Q: What are the two sequences?

A: The target is ribosome hibernation promoting factor from unclassified Candidatus Melainabacteria, possibly just one domain: MKITIEGKNIELTKALKDYVSEKLTRLQNHYEHIIKGHEVKVKLSVAKNPRITNNNITEVTIFLDGKIIRSEQASEDMYASIDLVADKLDRQIQKYKSKVYRSYQHKERPHPNPELSSKLIDSENGKVAYAEGKIIKSKKFKIHPMAPEEAADQLDLIEHDFYVFINSKTSSINTIYRRKDGNYGLIEPQV

The starting binder is a nanobody: DVQLQESGGGLVQAGGSLRLSCAASGSLSSFFYVGWWRQAPGKEREFVARILKDGDTGLADSVKGRFTISIDSAENTLALQMNRLKPEDTAVYYCFATSADKYWGQGTQVTVSS

In silico complex, binder last:
Amino acid sequence: MKITIEGKNIELTKALKDYVSEKLTRLQNHYEHIIKGHEVKVKLSVAKNPRITNNNITEVTIFLDGKIIRSEQASEDMYASIDLVADKLDRQIQKYKSKVYRSYQHKERPHPNPELSSKLIDSENGKVAYAEGKIIKSKKFKIHPMAPEEAADQLDLIEHDFYVFINSKTSSINTIYRRKDGNYGLIEPQV
Amino acid sequence: DVQLQESGGGLVQAGGSLRLSCAASGSLSSFFYVGWWRQAPGKEREFVARILKDGDTGLADSVKGRFTISIDSAENTLALQMNRLKPEDTAVYYCFATSADKYWGQGTQVTVSS
Repeated sequence: MKITIEGKNIELTKALKDYVSEKLTRLQNHYEHIIKGHEVKVKLSVAKNPRITNNNITEVTIFLDGKIIRSEQASEDMYASIDLVADKLDRQIQKYKSKVYRSYQHKERPHPNPELSSKLIDSENGKVAYAEGKIIKSKKFKIHPMAPEEAADQLDLIEHDFYVFINSKTSSINTIYRRKDGNYGLIEPQV
Repeated sequence: DVQLQESGGGLVQAGGSLRLSCAASGSLSSFFYVGWWRQAPGKEREFVARILKDGDTGLADSVKGRFTISIDSAENTLALQMNRLKPEDTAVYYCFATSADKYWGQGTQVTVSS
């Protein structure tokens, strides 16, 4: 990945360049087969219009073979804008990857599991181009011990449909989700 | 891996002060920067303040002059001193630490009554 960084109305400090490079290198490592060796242009700018509150703007353009992935995010701090762009690019590259690699098949398929457990695997119910529920994303993340009530509070505070945690009372991995009626459901897998 | 735990939230009258703390299981100085974001009901999470390894700080314009961010290296804690609080400061406040990956705390509620 070849990174070019330019600034407008801002001093390009070593800290800014290093942070941008750190975030983009993480994206390259995660999406190596898609963006490795491609050109990436970064523009860091500060808008001088005093009416603009979110005046720290990060724009990133990734030049793929015949395609462009571009994101622009703004906030009151340039490091925050870089974080926002990196998050947006992660989502955009994943969408691009899904279009390019739709025909790839995984050797293992989702199994019939206890009804609630099988719904936590990212499976598709409809008839898509491949007519099979495929695992198209795998994430690794740390989970934290807490009571189910605390996990419900956390679910309300984040942009997710469910929250995976360690139930502090049982030491088991549980999932909490929001029901259509506004209450919460708790999934307690058995092993 | 780093776990972050916020404390110090609560209910306060307008014009009052609160001090938020964030304890980390790993050294805060190992991150590129650490900081605070907040999320009011029905709004997107917004930037509040951050501090770099070298001590350089950045604050949102809405909190400049009222909030101070600092690191206590001896206690390995990140602090947010919030003075002259306004009802608009009511939100869940999240500690975060970042380098290649981001780590978030669970959040602490701050409620400012008029």

Q: Where do they meet?

A: Mainly on two target helices, one bearing Tyr19, Lys23 and Arg26, the other Tyr79 and Asp83, with Asp77 in an adjoining loop. Numbering is sequential along each chain, not by antibody convention. Every structure and binding verdict here is computed, not measured. Each round mutates the baseline, the best design so far.

Q: The first round puts proline in place of Leu52, which rests on target Tyr79 from CDR2. Is predicted binding worse?

A: Yes, far worse. No reliable pose emerges. Proline probably distorts the backbone and removes leucine's reach toward the ring.

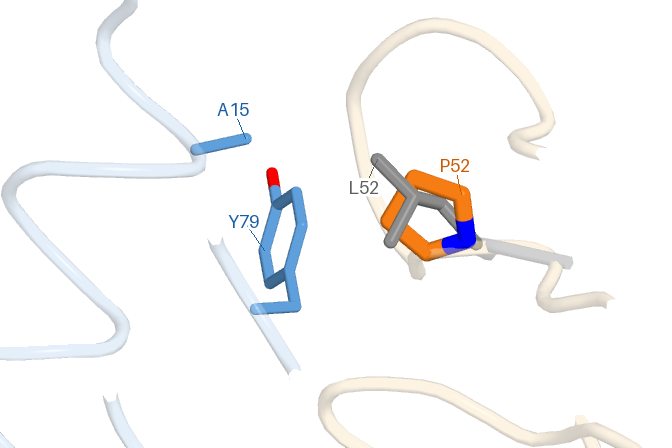
Proline (orange) in place of Leu52 (gray), with target Ala15 and Tyr79 (blue). In every panel, a dashed line is a polar contact in that particular model; the text goes by what most predictions agree on, which may be fewer bonds.

Q: In CDR3, Thr98 touches target Tyr19 and hydrogen-bonds to it and Lys23. How does serine there affect predicted affinity?

A: It increases, and this becomes the baseline. Serine keeps both hydrogen bonds without pressing on Tyr19, suggesting that the hydroxyl matters and threonine's methyl crowds the spot.

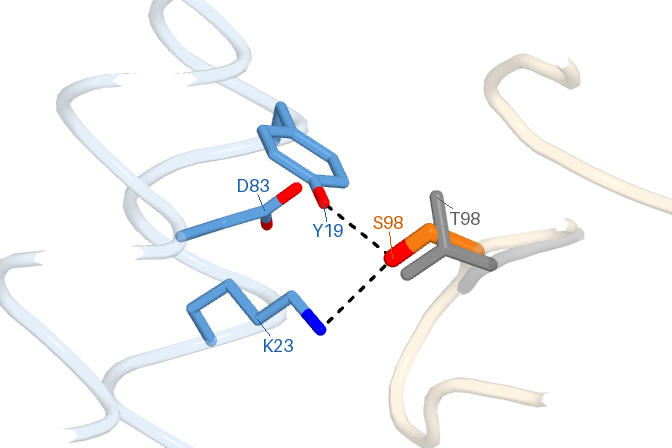
Serine in place of Thr98, with target Tyr19, Lys23 and Asp83.

Q: CDR3's Lys102 touches target Asp83 and forms a salt bridge with Asp87. With serine instead, is the prediction better, worse or a tie?

A: Better, so it is kept. Serine trades those contacts for a hydrogen bond to target Lys23. A small, neutral group may suit that positive neighbour better than another lysine.

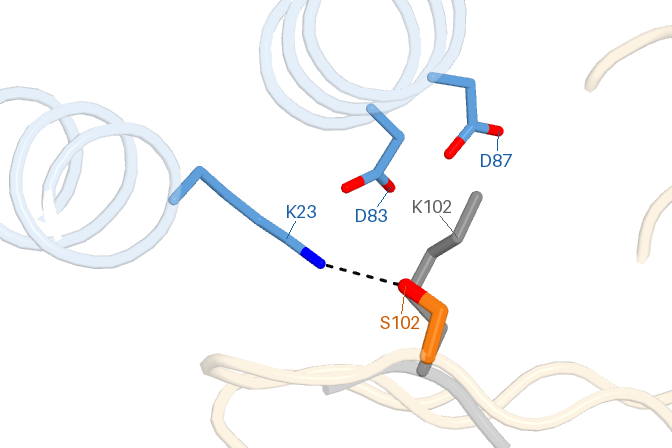
Serine in place of Lys102, with target Lys23, Asp83 and Asp87.

Q: CDR1's Phe32 lies against target Ala15, Tyr19 and Tyr79. Is the tyrosine variant predicted to be worse than the baseline?

A: Yes, by a wide margin. Tyrosine touches Asp18 and Tyr19 but leaves Ala15 and Tyr79, and binder Ala100 loses its backbone hydrogen bond to target Glu22. The added hydroxyl seems to displace the ring.

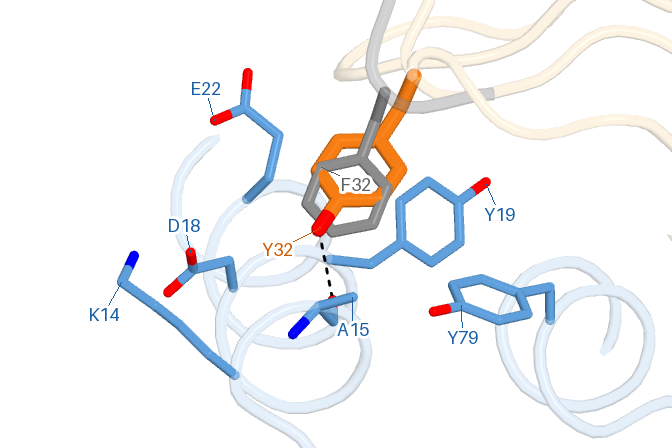
Tyrosine in place of Phe32, with target Ala15, Asp18, Tyr19 and Tyr79.

Q: CDR3's Ser99 hydrogen-bonds to target Lys23 through its backbone. Does alanine there make a worse predicted binder?

A: Yes, it does. That bond survives, so the contacts leave the drop unexplained.

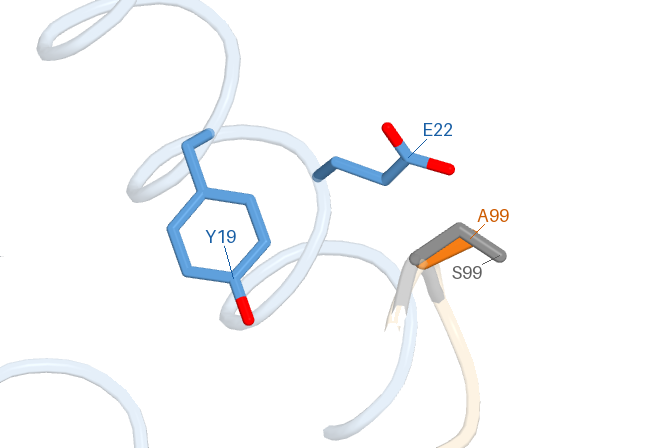
Alanine in place of Ser99, with target Tyr19 and Glu22.

Q: Its neighbour Ala100 touches target Glu22 and makes that backbone bond to it. What does aspartate do to predicted affinity?

A: It falls sharply, and the pose becomes uncertain. The new negative charge would probably repel Glu22.

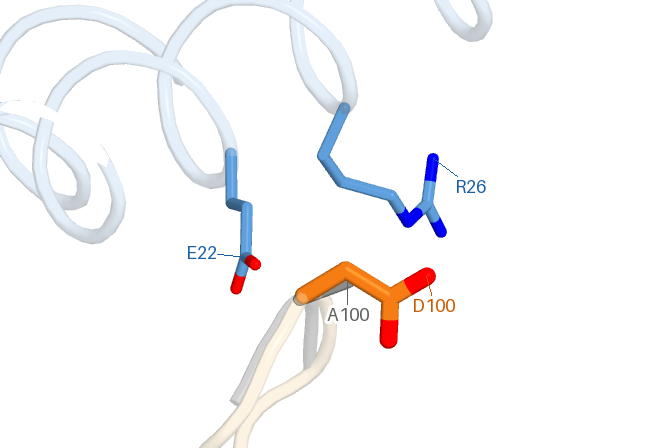
Aspartate in place of Ala100, with target Glu22 and Arg26.

Q: How would you rate leucine in place of Phe32, the ring against target Ala15, Tyr19 and Tyr79?

A: Much worse, as modelled. Leucine touches Tyr19 and Glu22. Binder Ser98 gains contact with Tyr19, but binder Tyr33 loses target Asp83. Like tyrosine, leucine misses Ala15, so phenylalanine's particular shape appears to matter.

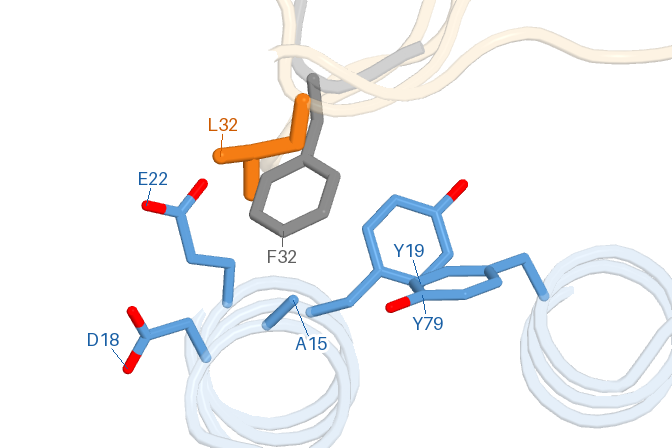
Leucine in place of Phe32, with target Ala15, Tyr19, Glu22 and Tyr79.

Q: Is aspartate in place of Leu52, beside target Tyr79, predicted to be worse?

A: Yes, considerably. It touches and hydrogen-bonds to Tyr79, but the pose shifts and binder Ala100 loses its bond to target Glu22. A charge apparently substitutes poorly for nonpolar packing here.

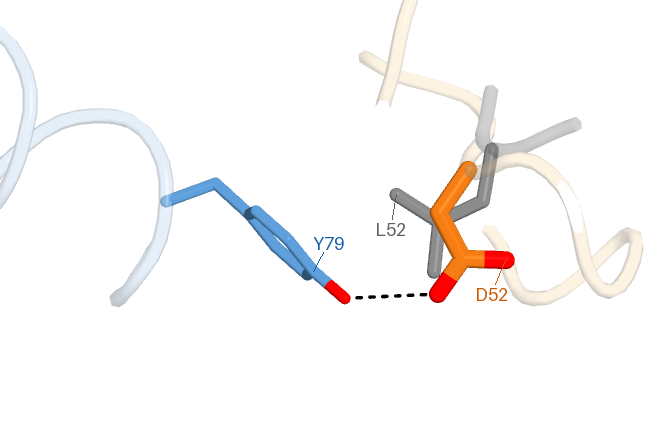
Aspartate in place of Leu52, with target Tyr79.

Q: CDR2's Arg50 lies against target Asp77 and Tyr79, forming a salt bridge with Asp77. Does tyrosine there weaken predicted binding?

A: Yes, greatly. The model finds no convincing pose, probably because a neutral ring cannot replace the charge pairing.

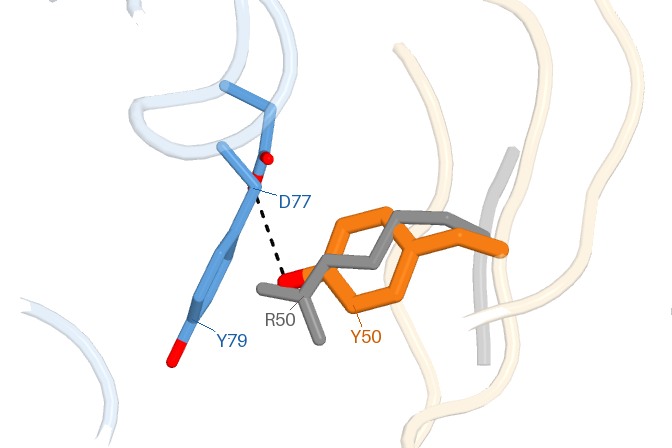
Tyrosine in place of Arg50, with target Asp77 and Tyr79.

Q: Phe96, in CDR3, touches target Asp83. What effect does serine have on predicted affinity?

A: None discernible, so phenylalanine stays. Serine makes no lasting target contact, and binder Ser98 loses both hydrogen bonds. The contacts do not explain why this costs so little.

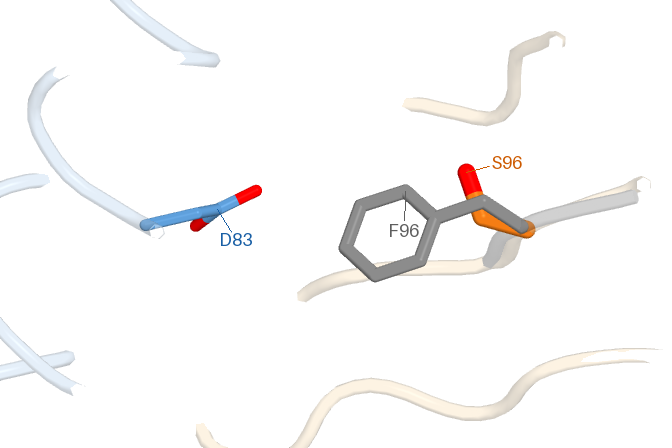
Serine in place of Phe96, with target Asp83.

Q: Take glutamate in place of Arg50, the partner of target Asp77. Does it model as better, worse or a tie?

A: Far worse, with no dependable pose. Reversing the charge presumably turns attraction to Asp77 into repulsion.

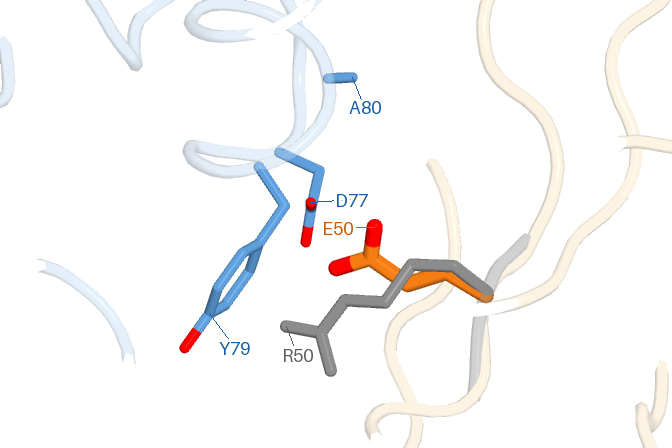
Glutamate in place of Arg50, overlaid on the baseline pose, with target Asp77, Tyr79 and Ala80.

Q: Is asparagine at that same position, facing target Asp77 and Tyr79, predicted to be worse than arginine?

A: Yes, much worse. It hydrogen-bonds to Asp77 but misses Tyr79. Binder Asp61 and Ser98 gain contacts with target Glu76 and Tyr19 respectively, while binder Ser99 loses its bond to Lys23. A short, neutral side chain seems insufficient.

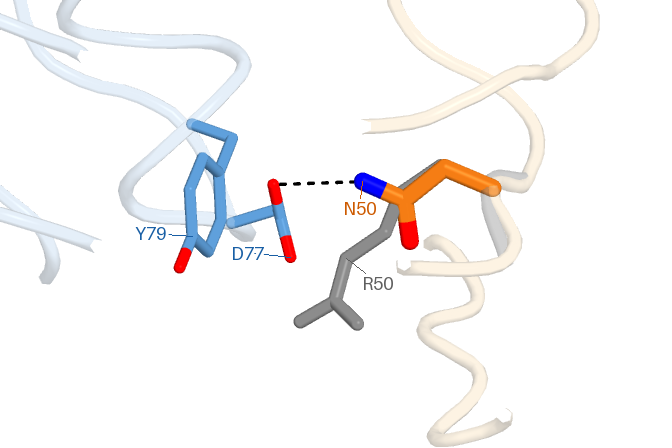
Asparagine in place of Arg50, with the baseline overlaid on the variant's pose, beside target Asp77 and Tyr79.

Q: Does leucine in place of Arg50, against those same two residues, give a worse predicted binder?

A: Yes, far worse. No pose is trustworthy. All four replacements lack the positive charge, which points to the salt bridge, though arginine's length may also count.

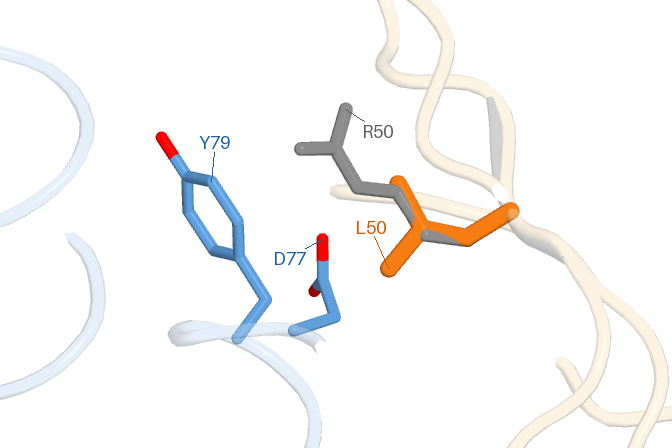
Leucine in place of Arg50, overlaid on the baseline pose, with target Asp77 and Tyr79.

Q: CDR1's Tyr33 touches target Tyr19, Tyr79 and Asp83, hydrogen-bonding to Asp83. How does leucine change predicted affinity?

A: It rises, giving a new baseline. Leucine keeps both tyrosine contacts and gives up Asp83, while binder Asp101 stops packing against target Arg26. A compact nonpolar side chain may fit the two rings well enough to outweigh the lost bond.

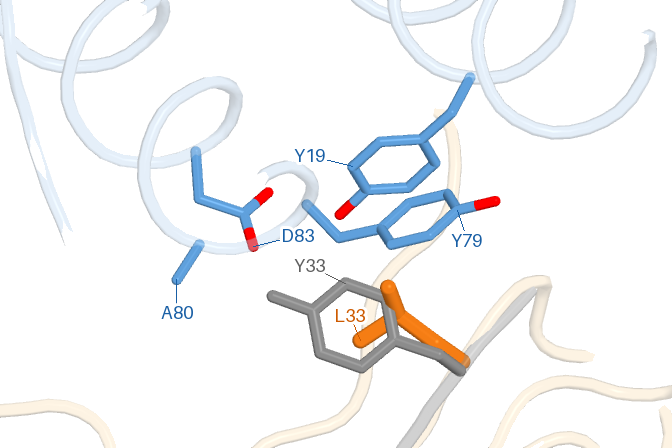
Leucine in place of Tyr33, with target Tyr19, Tyr79 and Asp83.

Q: Phe32 now touches target Ala15, Asp18 and Tyr19. On this baseline, what is the predicted verdict on tyrosine there?

A: Far worse again. It keeps Asp18 and Tyr19 but loses Ala15, reinforcing the idea that the hydroxyl fits poorly.

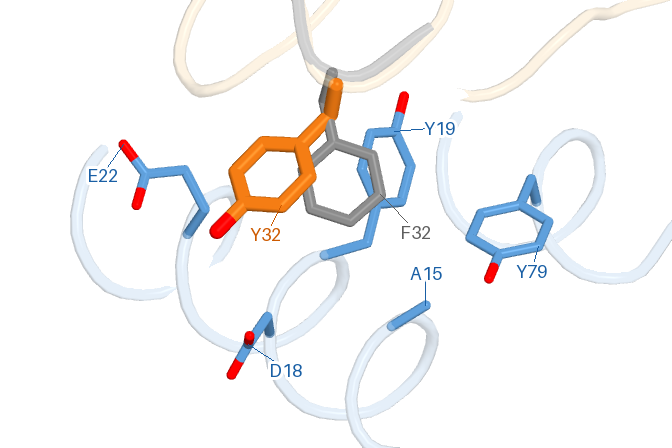
Tyrosine in place of Phe32, with target Ala15, Asp18 and Tyr19.

Q: Leu33 rests on target Tyr19 and Tyr79. Is the aspartate variant expected to bind worse?

A: Yes, much worse. The binder adopts a different pose, with aspartate touching and hydrogen-bonding to target Thr13 and Tyr79. The aromatic patch probably disfavors a buried charge.

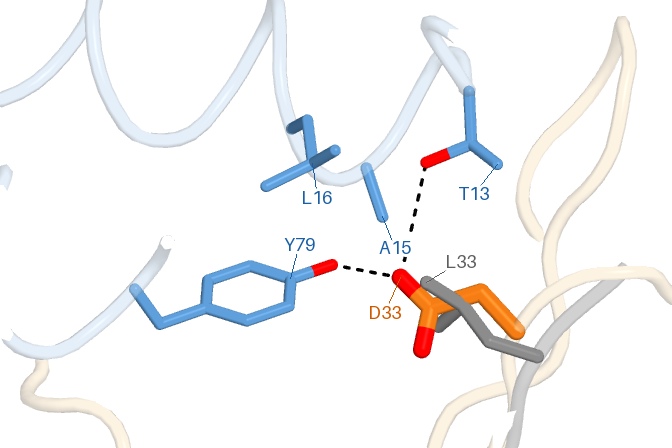
Aspartate in place of Leu33, with the baseline overlaid on the variant's pose, beside target Thr13 and Tyr79.

Q: Ser98 hydrogen-bonds to target Tyr19 and Lys23. Is predicted binding worse with phenylalanine there?

A: Yes, drastically. No clear pose remains. The ring offers no hydroxyl and is probably too large where even threonine seems crowded.

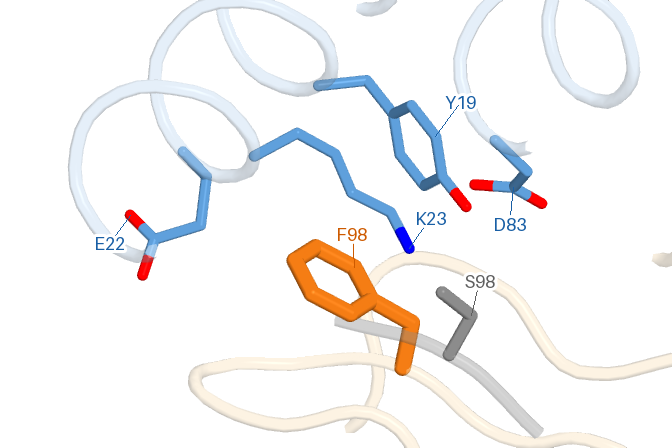
Phenylalanine in place of Ser98, with target Tyr19, Lys23 and Asp83.

Q: What does glutamate in place of Leu52, against target Tyr79, do to predicted affinity?

A: It drops steeply, leaving the pose unresolved. Together with proline and aspartate, this suggests a need for leucine's nonpolar reach.

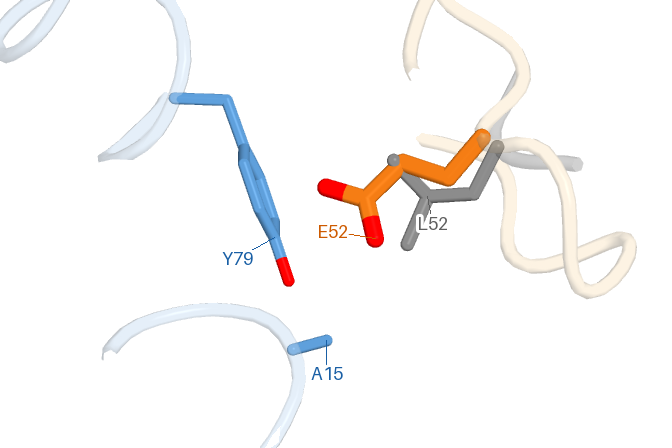
Glutamate in place of Leu52, overlaid on the baseline pose, with target Ala15 and Tyr79.

Q: Which design is best overall?

A: The one with leucine in place of Tyr33 and serine in place of both Thr98 and Lys102. It has a confidently modelled interface and is predicted to bind far better than the start: DVQLQESGGGLVQAGGSLRLSCAASGSLSSFFLVGWWRQAPGKEREFVARILKDGDTGLADSVKGRFTISIDSAENTLALQMNRLKPEDTAVYYCFASSADSYWGQGTQVTVSS

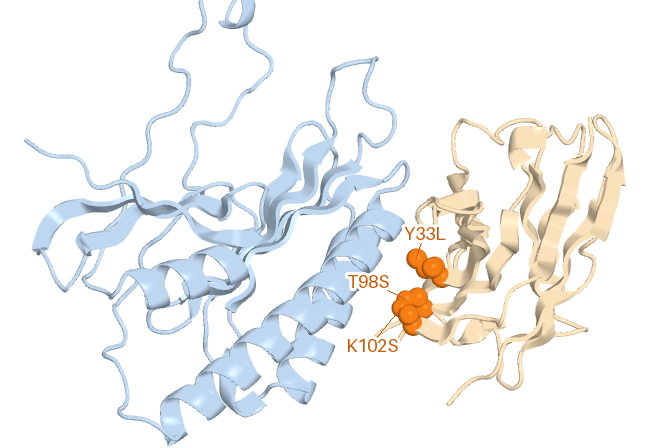
The final complex, with the target pale blue, the binder pale orange and the mutated side chains as orange spheres.

Q: What does this target want from a binder?

A: The predictions favor nonpolar side chains around target Ala15, Tyr19 and Tyr79, supplied by binder Phe32, Leu33 and Leu52, and a long, positive Arg50 facing target Asp77. Framework Trp37 and Phe47 cover target Ala80, and binder Asp101 pairs with target Arg26, though these three go untested.

In CDR3, they favor small residues: serines at 98, 99 and 102 around target Lys23, and alanine at 100 beside Glu22. Position 96 tolerates serine. They disfavor acidic residues at binder positions 33, 50, 52 and 100, proline at 52, bulk at 98, and tyrosine or leucine at 32. A new hydrogen bond does not appear to repay lost nonpolar packing at 33 or 52, or the lost charge at 50.